The target is cytokinin riboside 5'-monophosphate phosphoribohydrolase from Bacillota.

Target sequence: MNICVYGASSALLKNIYYEKTEELGRAIGKRGHGLVFGGGATGMMGAAARGVAAENGYILGIAPRFFDQPGVLYEKCTEFIFTENMRERKKLLEEKSDATIVAPGGIGTYDEFFEIFTLKSLKRIDRPIVLYNIDGYYDKMKALLEYTAEEKFMDFSVLDLVVFLDEPTAVLDYLENYKK

Starting minibinder sequence: GAEERMRELDKELIALYLQLFALYGQLARADGDEAAEVEAQIAEVDAQISEVMKEFAPLHLALTGQPNPFPS

Backbone model:
């Protein structure tokens, strides 16, 4: 399957985030899956891509042309699609993939997550969505979503649309066993 | 200067992403015609993010040496 990985681009985070994301990338490649990602050379994006590349896996990068500058984009992608803007990039990341993994990230990663989550809630897309909960990073996101349902801002059934997992084996087993 | 311009763009990006979060919430509760209007607003905010990113990304790289095209 083609697995989309969202995540931070920053190179200034705790080493555990990069290590566990690279481990996930190796597991993706070792199981014969492909990576679809935002094309970045650093952060969670770079870590996932390096992991898949280490196992000679398929890597599709998707980024706007204005990011094509020295050091910004990962250079060892199997294929690369240049887009005109961020909206086109976001749409192609969704269209070119079968599953979504949300690695640790900030507000841009949250945008990508909440978009795909909303689309799934509207039944416009049906795919596994995993928050890759390295070192408990997404514990407070999980608590926020649970509280939102408790306060009736959304139905409890919406919580079933995403899962929180922290081990690459568990993540990939979930994706592979997902029933539409 | 360049550093002040980068901080201005960073604040603008954060504000645009916050608008998107509000629009996703509206979309989740919208029906037919309302959903189409919200989707059009999402597309417009996405376009504004793209324009800001065109200036922010190279400026961030030039000032910090870090290829980080998104606010952290």
């Amino acid at each position: 399957m083609n697995i989309c990985v969202y995540g931070a681009s920053s190179a200034l985070l705790k080493n555990i985030y990069y290590e566990k994301t690279e481990e996930l990338g190796r597991a993706i490649g070792k199981r014969g899956h492909g990576l679809v990602f935002g094309g970045g050379a650093t952060g969670m994006m770079g870590a996932a891509a390096r992991g898949v590349a280490a196992e000679n896996g398929y890597i599709l990068g998707i980024a706007p042309r204005f990011f094509d500058q020295p050091g910004v984009l990962y250079e060892k992608c199997t294929e690369f699609i240049f887009t005109e803007n961020m909206r086109e990039r976001k749409k192609l990341l969704e269209e070119k993939s079968d599953a979504t993994i949300v690695a640790p990230g900030g507000i841009g990663t949250y945008d990508e997550f909440f978009e795909i989550f909303t689309l799934k809630s509207l039944k416009r897309i049906d795919r596994p969505i995993v928050l890759y909960n390295i070192d408990g990073y997404y514990d407070k996101m999980k608590a926020l979503l649970e509280y939102t349902a408790e306060e009736k801002f959304m139905d409890f059934s919406v919580l079933d649309l995403v899962v929180f997992l922290d081990e690459p084996t568990a993540v990939l087993d979930y994706l592979e066993n997902y029933k539409k | 200067g360049a550093e002040e311009r980068m901080r201005e763009l960073d604040k603008e990006l954060i504000a645009l992403y916050l608008q998107l979060f509000a629009l996703y919430g509206q979309l989740a509760r919208a029906d037919g015609d309302e959903a189409a209007e919200v989707e059009a607003q999402i597309a417009e905010v996405d376009a504004q993010i793209s324009e800001v990113m065109k200036e922010f990304a190279p400026l961030h790289l030039a000032l910090t040496g870090q290829p980080n095209p998104f606010p952290s």

All structures and outcomes here are computed rather than measured, and real binding may differ.

## H60Y

H60, in the binder's second helix, makes no steady target contact. Should we expect H60Y to leave binding intact, or change it?

Change it, much for the better, according to the prediction. Y60 has no steady contact either, but binder L61 now meets target Q69, and binder S72 hydrogen-bonds to target T109. The benefit seems indirect. This variant becomes the working design.

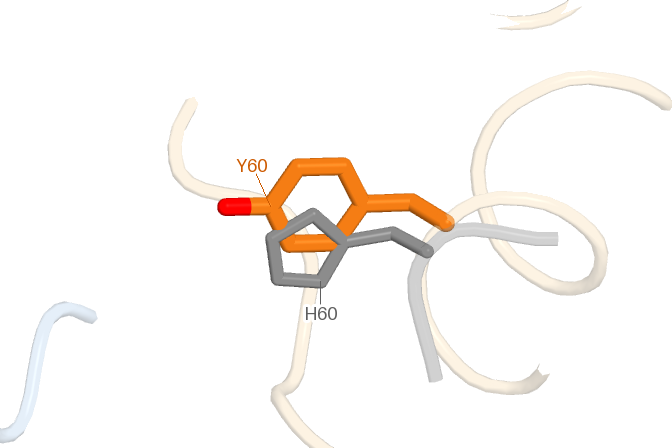
H60Y, with the old side chain gray and the new one orange; target residues, blue in close-ups, are too distant to appear. Each close-up shows one of several predicted models, with close polar atoms joined by dashes; a bond that most other predictions lack is treated as absent in the text.

## E39D

Binder E39, in the second helix, forms a salt bridge with target R124. Is the E39D variant predicted to bind more strongly?

Yes, more strongly. D39 keeps the bridge, and binder L27 now touches R124 too. The shorter acid may hold the arginine nearer that leucine. E39D is carried forward.

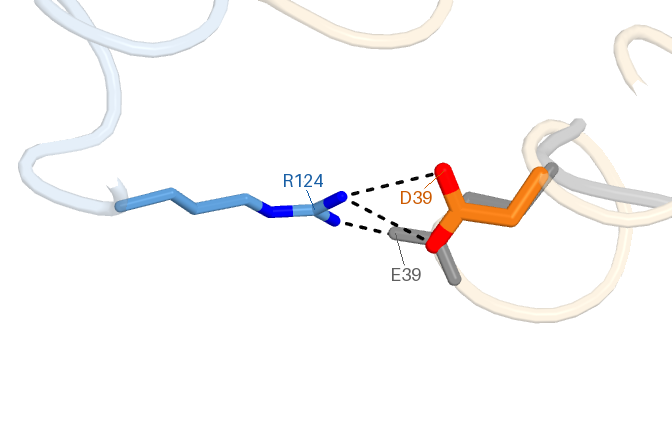
E39D with target R124.

## A57Y

Binder A57, in the second helix, rests against target F67. How does A57Y alter predicted recognition of the target?

Recognition worsens sharply. Y57 touches target F67 and V72, but binder S72 loses target T109. The large ring probably disturbs how the binder's tail sits.

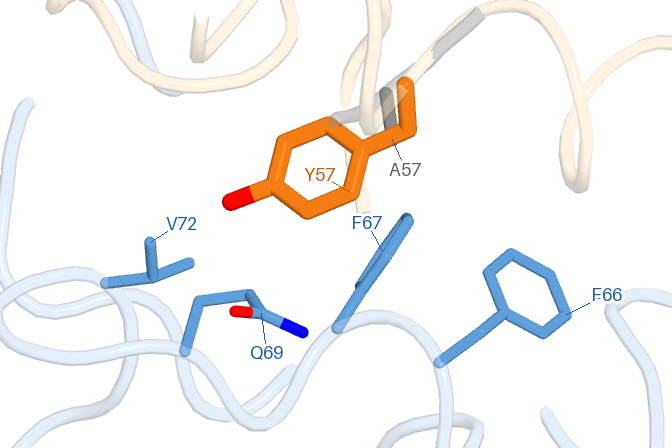
A57Y with target F66, F67, Q69 and V72.

## P69I

P69, in the binder's tail loop, only grazes target S9. Is it fair to claim that P69I improves on the working design?

No, predicted binding is far worse. I69 reaches target M45, F67 and R89, but binder L61 loses target Q69 and V72, and binder N68 loses its hydrogen bond to target S9. Proline's rigidity may be what keeps the tail in position.

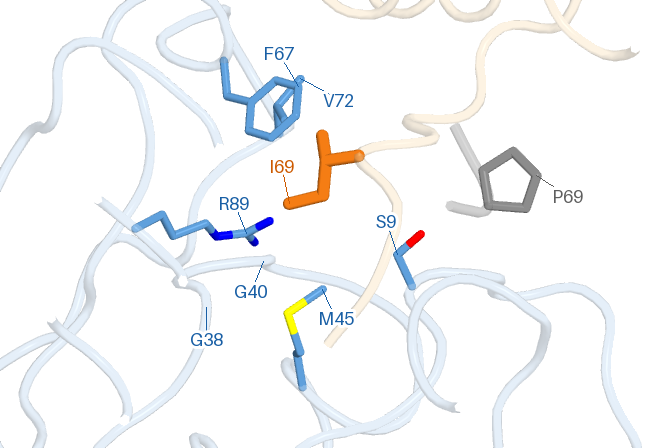
P69I, with the old binder laid onto the new pose, and target S9, G38, G40, M45, F67, V72 and R89.

## A28R

Binder A28, in the first helix, lightly brushes target T118 and L122. Does the A28R variant at least equal the working design?

Yes, it roughly matches it in the prediction. R28 lies against target T118, and binder F21 and Y24 gain contacts, to no net benefit. This peripheral position seems to have room for a long side chain. A28 stays.

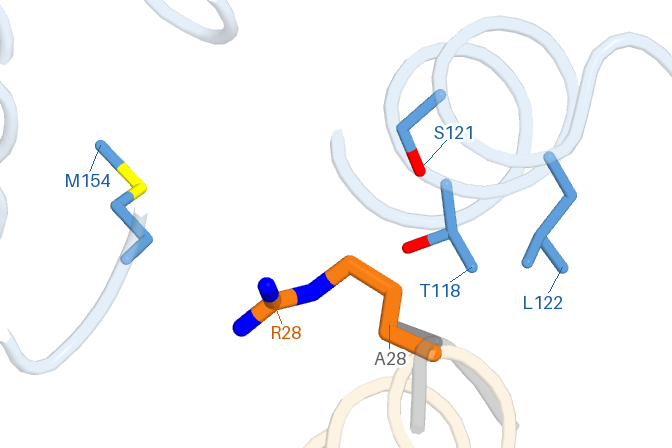
A28R with target T118, S121, L122 and M154.

## D46V

Binder D46, in the second helix, forms salt bridges with target R87 and K90 but lies near the acidic D111 and E115. Should we expect D46V to change binding?

No, predicted binding stays about the same. V46 touches target R87 and K90, while binder Y24 loses its hydrogen bond to K90. Relief from like-charge repulsion may offset the lost attractions. D46 is retained.

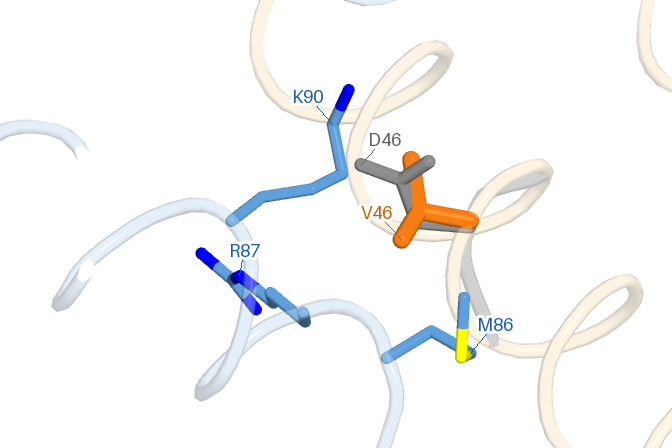
D46V with target M86, R87 and K90.

## A57W

Binder A57 offers target F67 just a methyl group. Is the A57W variant a stronger binder?

No, it is predicted to be much weaker. W57 contacts target F66, F67 and Q69, hydrogen-bonding to the F66 backbone, but binder L61 loses target Q69 and V72, and binder P67 also loses V72. As with tyrosine, bulk here appears to displace other contacts.

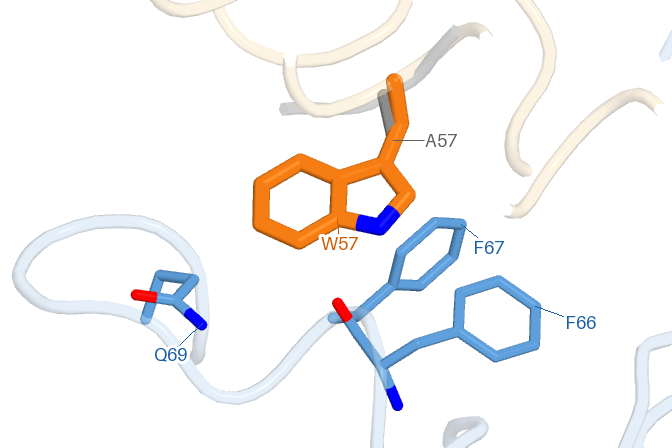
A57W with target F66, F67 and Q69.

## L27H

Binder L27, in the first helix, nestles against target T118, L122 and R124. What does L27H do to recognition?

Predicted recognition worsens. H27 still touches T118 and L122 and hydrogen-bonds to R124. A polar ring probably suits this largely nonpolar patch less well than leucine does.

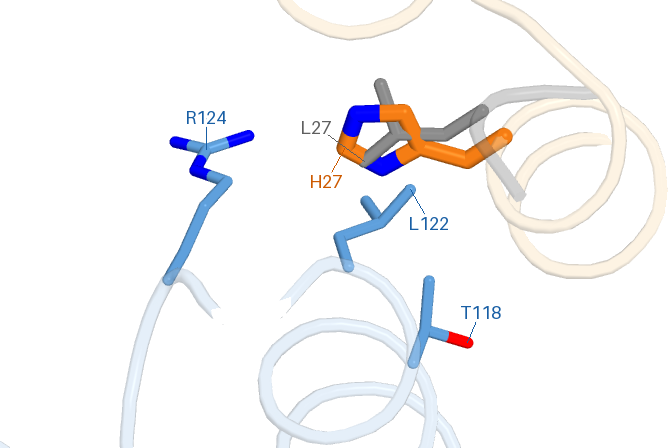
L27H with target T118, L122 and R124.

## Y24F

Binder Y24, in the first helix, hydrogen-bonds to target K90 and D111 and lies against D111, F114 and E115. Would you agree that Y24F makes a better binder?

The prediction disagrees: it binds worse. F24 keeps the ring contacts but neither hydrogen bond, which suggests that the hydroxyl matters among these charged residues.

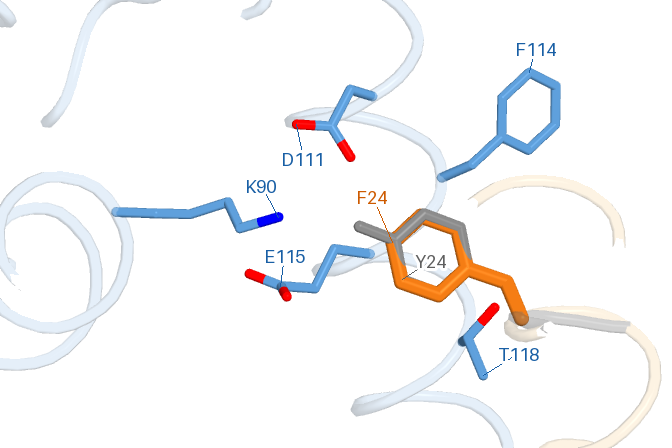
Y24F with target K90, D111, F114, E115 and T118.

## D39N

Binder D39 pairs with target R124. If we need a binder at least as good as the working design, does D39N clear that bar?

No, it is predicted to fall short. N39 hardly reaches R124, and binder L27 loses that arginine too. Asparagine is about the size of aspartate, so the missing charge is the likely cause.

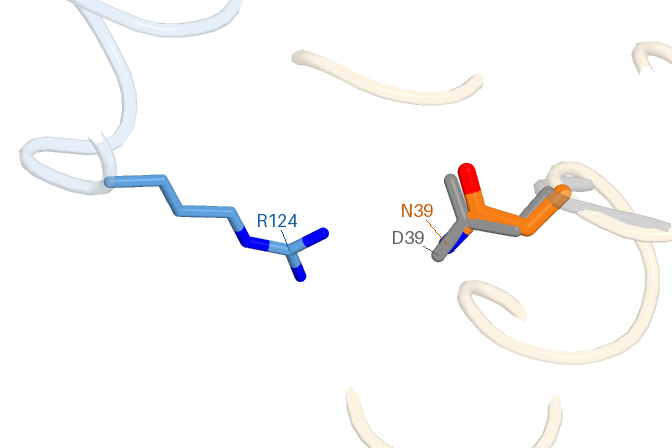
D39N with target R124.

## N68D

Binder N68, in the tail, hydrogen-bonds through its backbone to target S9. Should N68D leave binding intact, or change it?

Change it, much for the worse, in the model. The backbone bond survives, but binder P71 loses target F67, and binder S72 loses hydrogen bonds to target G7 and T109. The new charge may unsettle the tail, though the contacts do not show how.

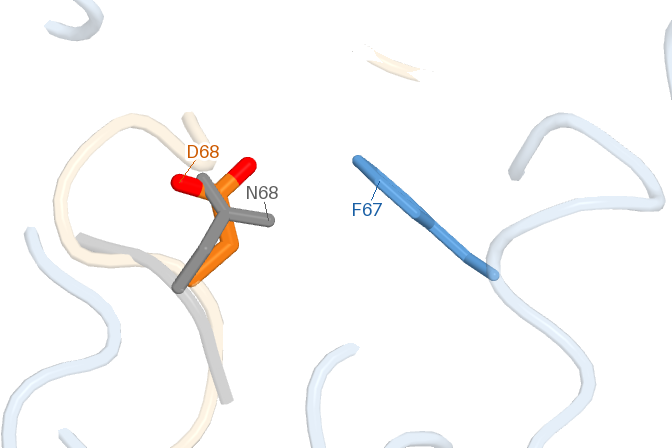
N68D with target F67.

## L61M

Binder L61, late in the second helix, touches target Q69 and V72. Does the L61M variant bind more strongly?

No, it is expected to bind far more weakly. M61 keeps only V72. Binder S72 loses its bonds to target G7 and T109, and binder D46 its bridge to target R87. Branched leucine may brace this region better than flexible methionine.

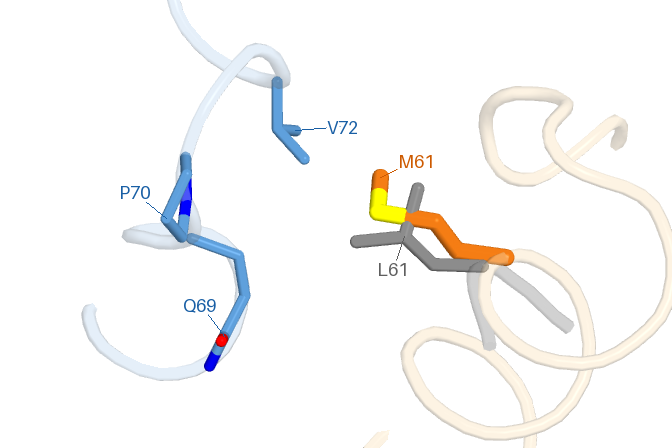
L61M with target Q69, P70 and V72.

## F70V

Binder F70, in the tail, leans on target I107. How does F70V affect recognition?

Recognition is predicted to worsen. V70 makes a backbone hydrogen bond with target G108 but leaves I107, which binder I14 now touches. Binder S72 loses its bonds to target R89 and T109. The larger ring probably helps seat the tail.

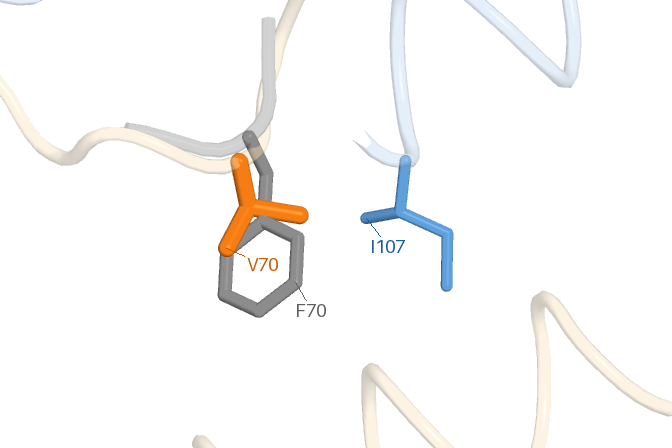
F70V with target I107.

## L20E

Binder L20, in the first helix, sits just within reach of target K90 and D111. Does the claim that L20E beats the working design hold?

No, the two are predicted to be about equal. E20 forms a salt bridge with K90 but comes close to D111, so attraction and repulsion may cancel. L20 stays.

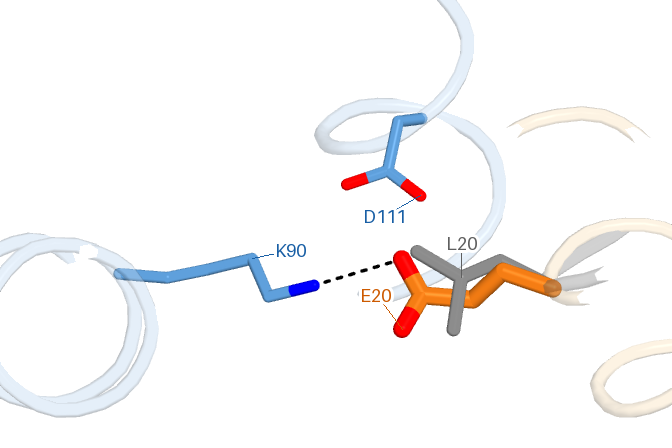
L20E with target K90 and D111.

## Y24H

Binder Y24 combines hydrogen bonds to target K90 and D111 with ring contacts at D111, F114 and E115. Is the Y24H variant at least as good as the working design?

No, it falls far short in the prediction. H24 touches only E115, and binder S72 loses its bonds to target G7 and T109. Phenylalanine preserved the ring contacts, whereas histidine seems too short to replace either the ring or the hydroxyl.

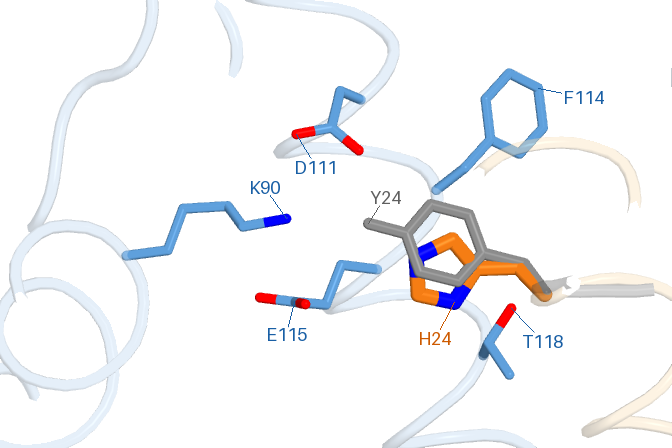
Y24H with target K90, D111, F114, E115 and T118.

## P71F

Binder P71, near the tip of the tail, touches target F67. Should we expect P71F to change binding?

Yes, for the better, by the prediction. F71 settles among target S9, G38, G40, M45, F67, V72, L73 and R89, and its backbone hydrogen-bonds with S9. The ring likely fills a pocket that proline left open, and the substitution also frees a backbone NH. P71F joins the working design.

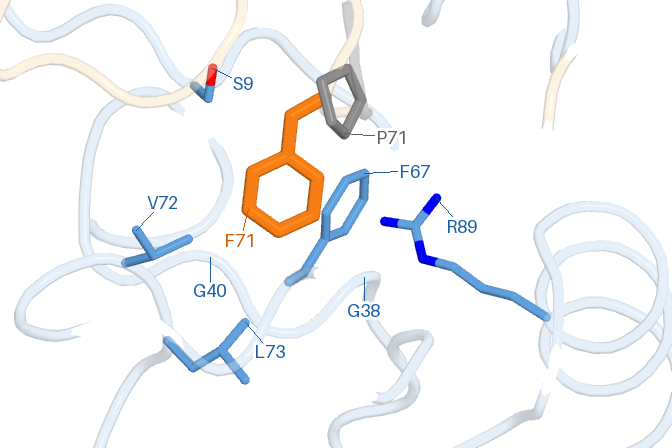
P71F with target S9, G38, G40, F67, V72, L73 and R89.

## F21L

Binder F21, in the first helix, contacts target I107, Y110 and D111. Is the F21L variant a stronger binder?

No, it is predicted to bind about as well. L21 trades those contacts for target F114, and binder Y24 adds contact with target D111. Either hydrophobic side chain seems adequate, and F21 remains.

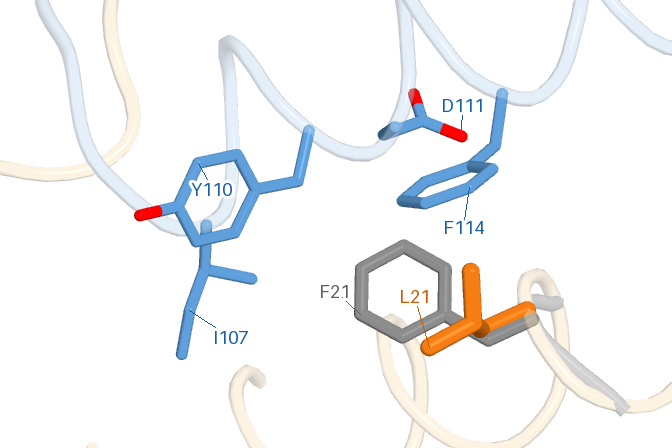
F21L with target I107, Y110, D111 and F114.

## Y17S

Binder Y17, in the first helix, covers target I107 and D111. How does Y17S alter recognition?

Predicted recognition worsens greatly. S17 touches only I107, and binder F71 loses its backbone-to-backbone bond with target S9. Serine is probably too small to cover this surface and support the tail's placement.

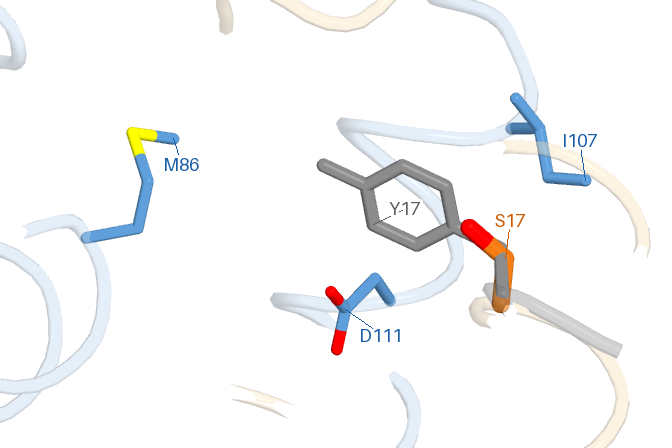
Y17S with target M86, I107 and D111.

## What this target wants

The best design carries E39D/H60Y/P71F and is predicted to bind far better than the starting one.

Final sequence: GAEERMRELDKELIALYLQLFALYGQLARADGDEAAEVDAQIAEVDAQISEVMKEFAPLYLALTGQPNPFFS

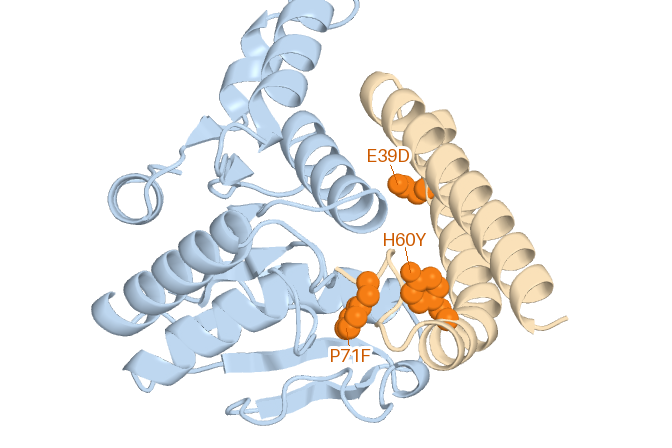
The final complex, with the target pale blue, the binder pale orange and the changed side chains as orange spheres.

On the binder's first helix, the predictions favor a large ring at 17 over target I107 and D111, phenylalanine or leucine at 21, tyrosine at 24 to bond with target K90 and D111, and leucine at 27 beside target L122.

On the second helix, they favor a short acid at 39 for target R124, a small residue at 57, tyrosine at 60, and leucine at 61 against target Q69 and V72. The substitutions tried at 20, 28 and 46 bring no predicted gain, plausibly because opposing charges balance out at 20 and 46.

In the tail, they favor N68, P69 and phenylalanines at 70 and 71, the latter in the pocket around target M45, F67 and L73. They argue against bulk at 57, loss of the charge at 39 and smaller side chains at 17 and 24. Avoid disturbing the tail as well: every variant that breaks the hydrogen bond from binder S72 to target T109 is predicted to bind worse.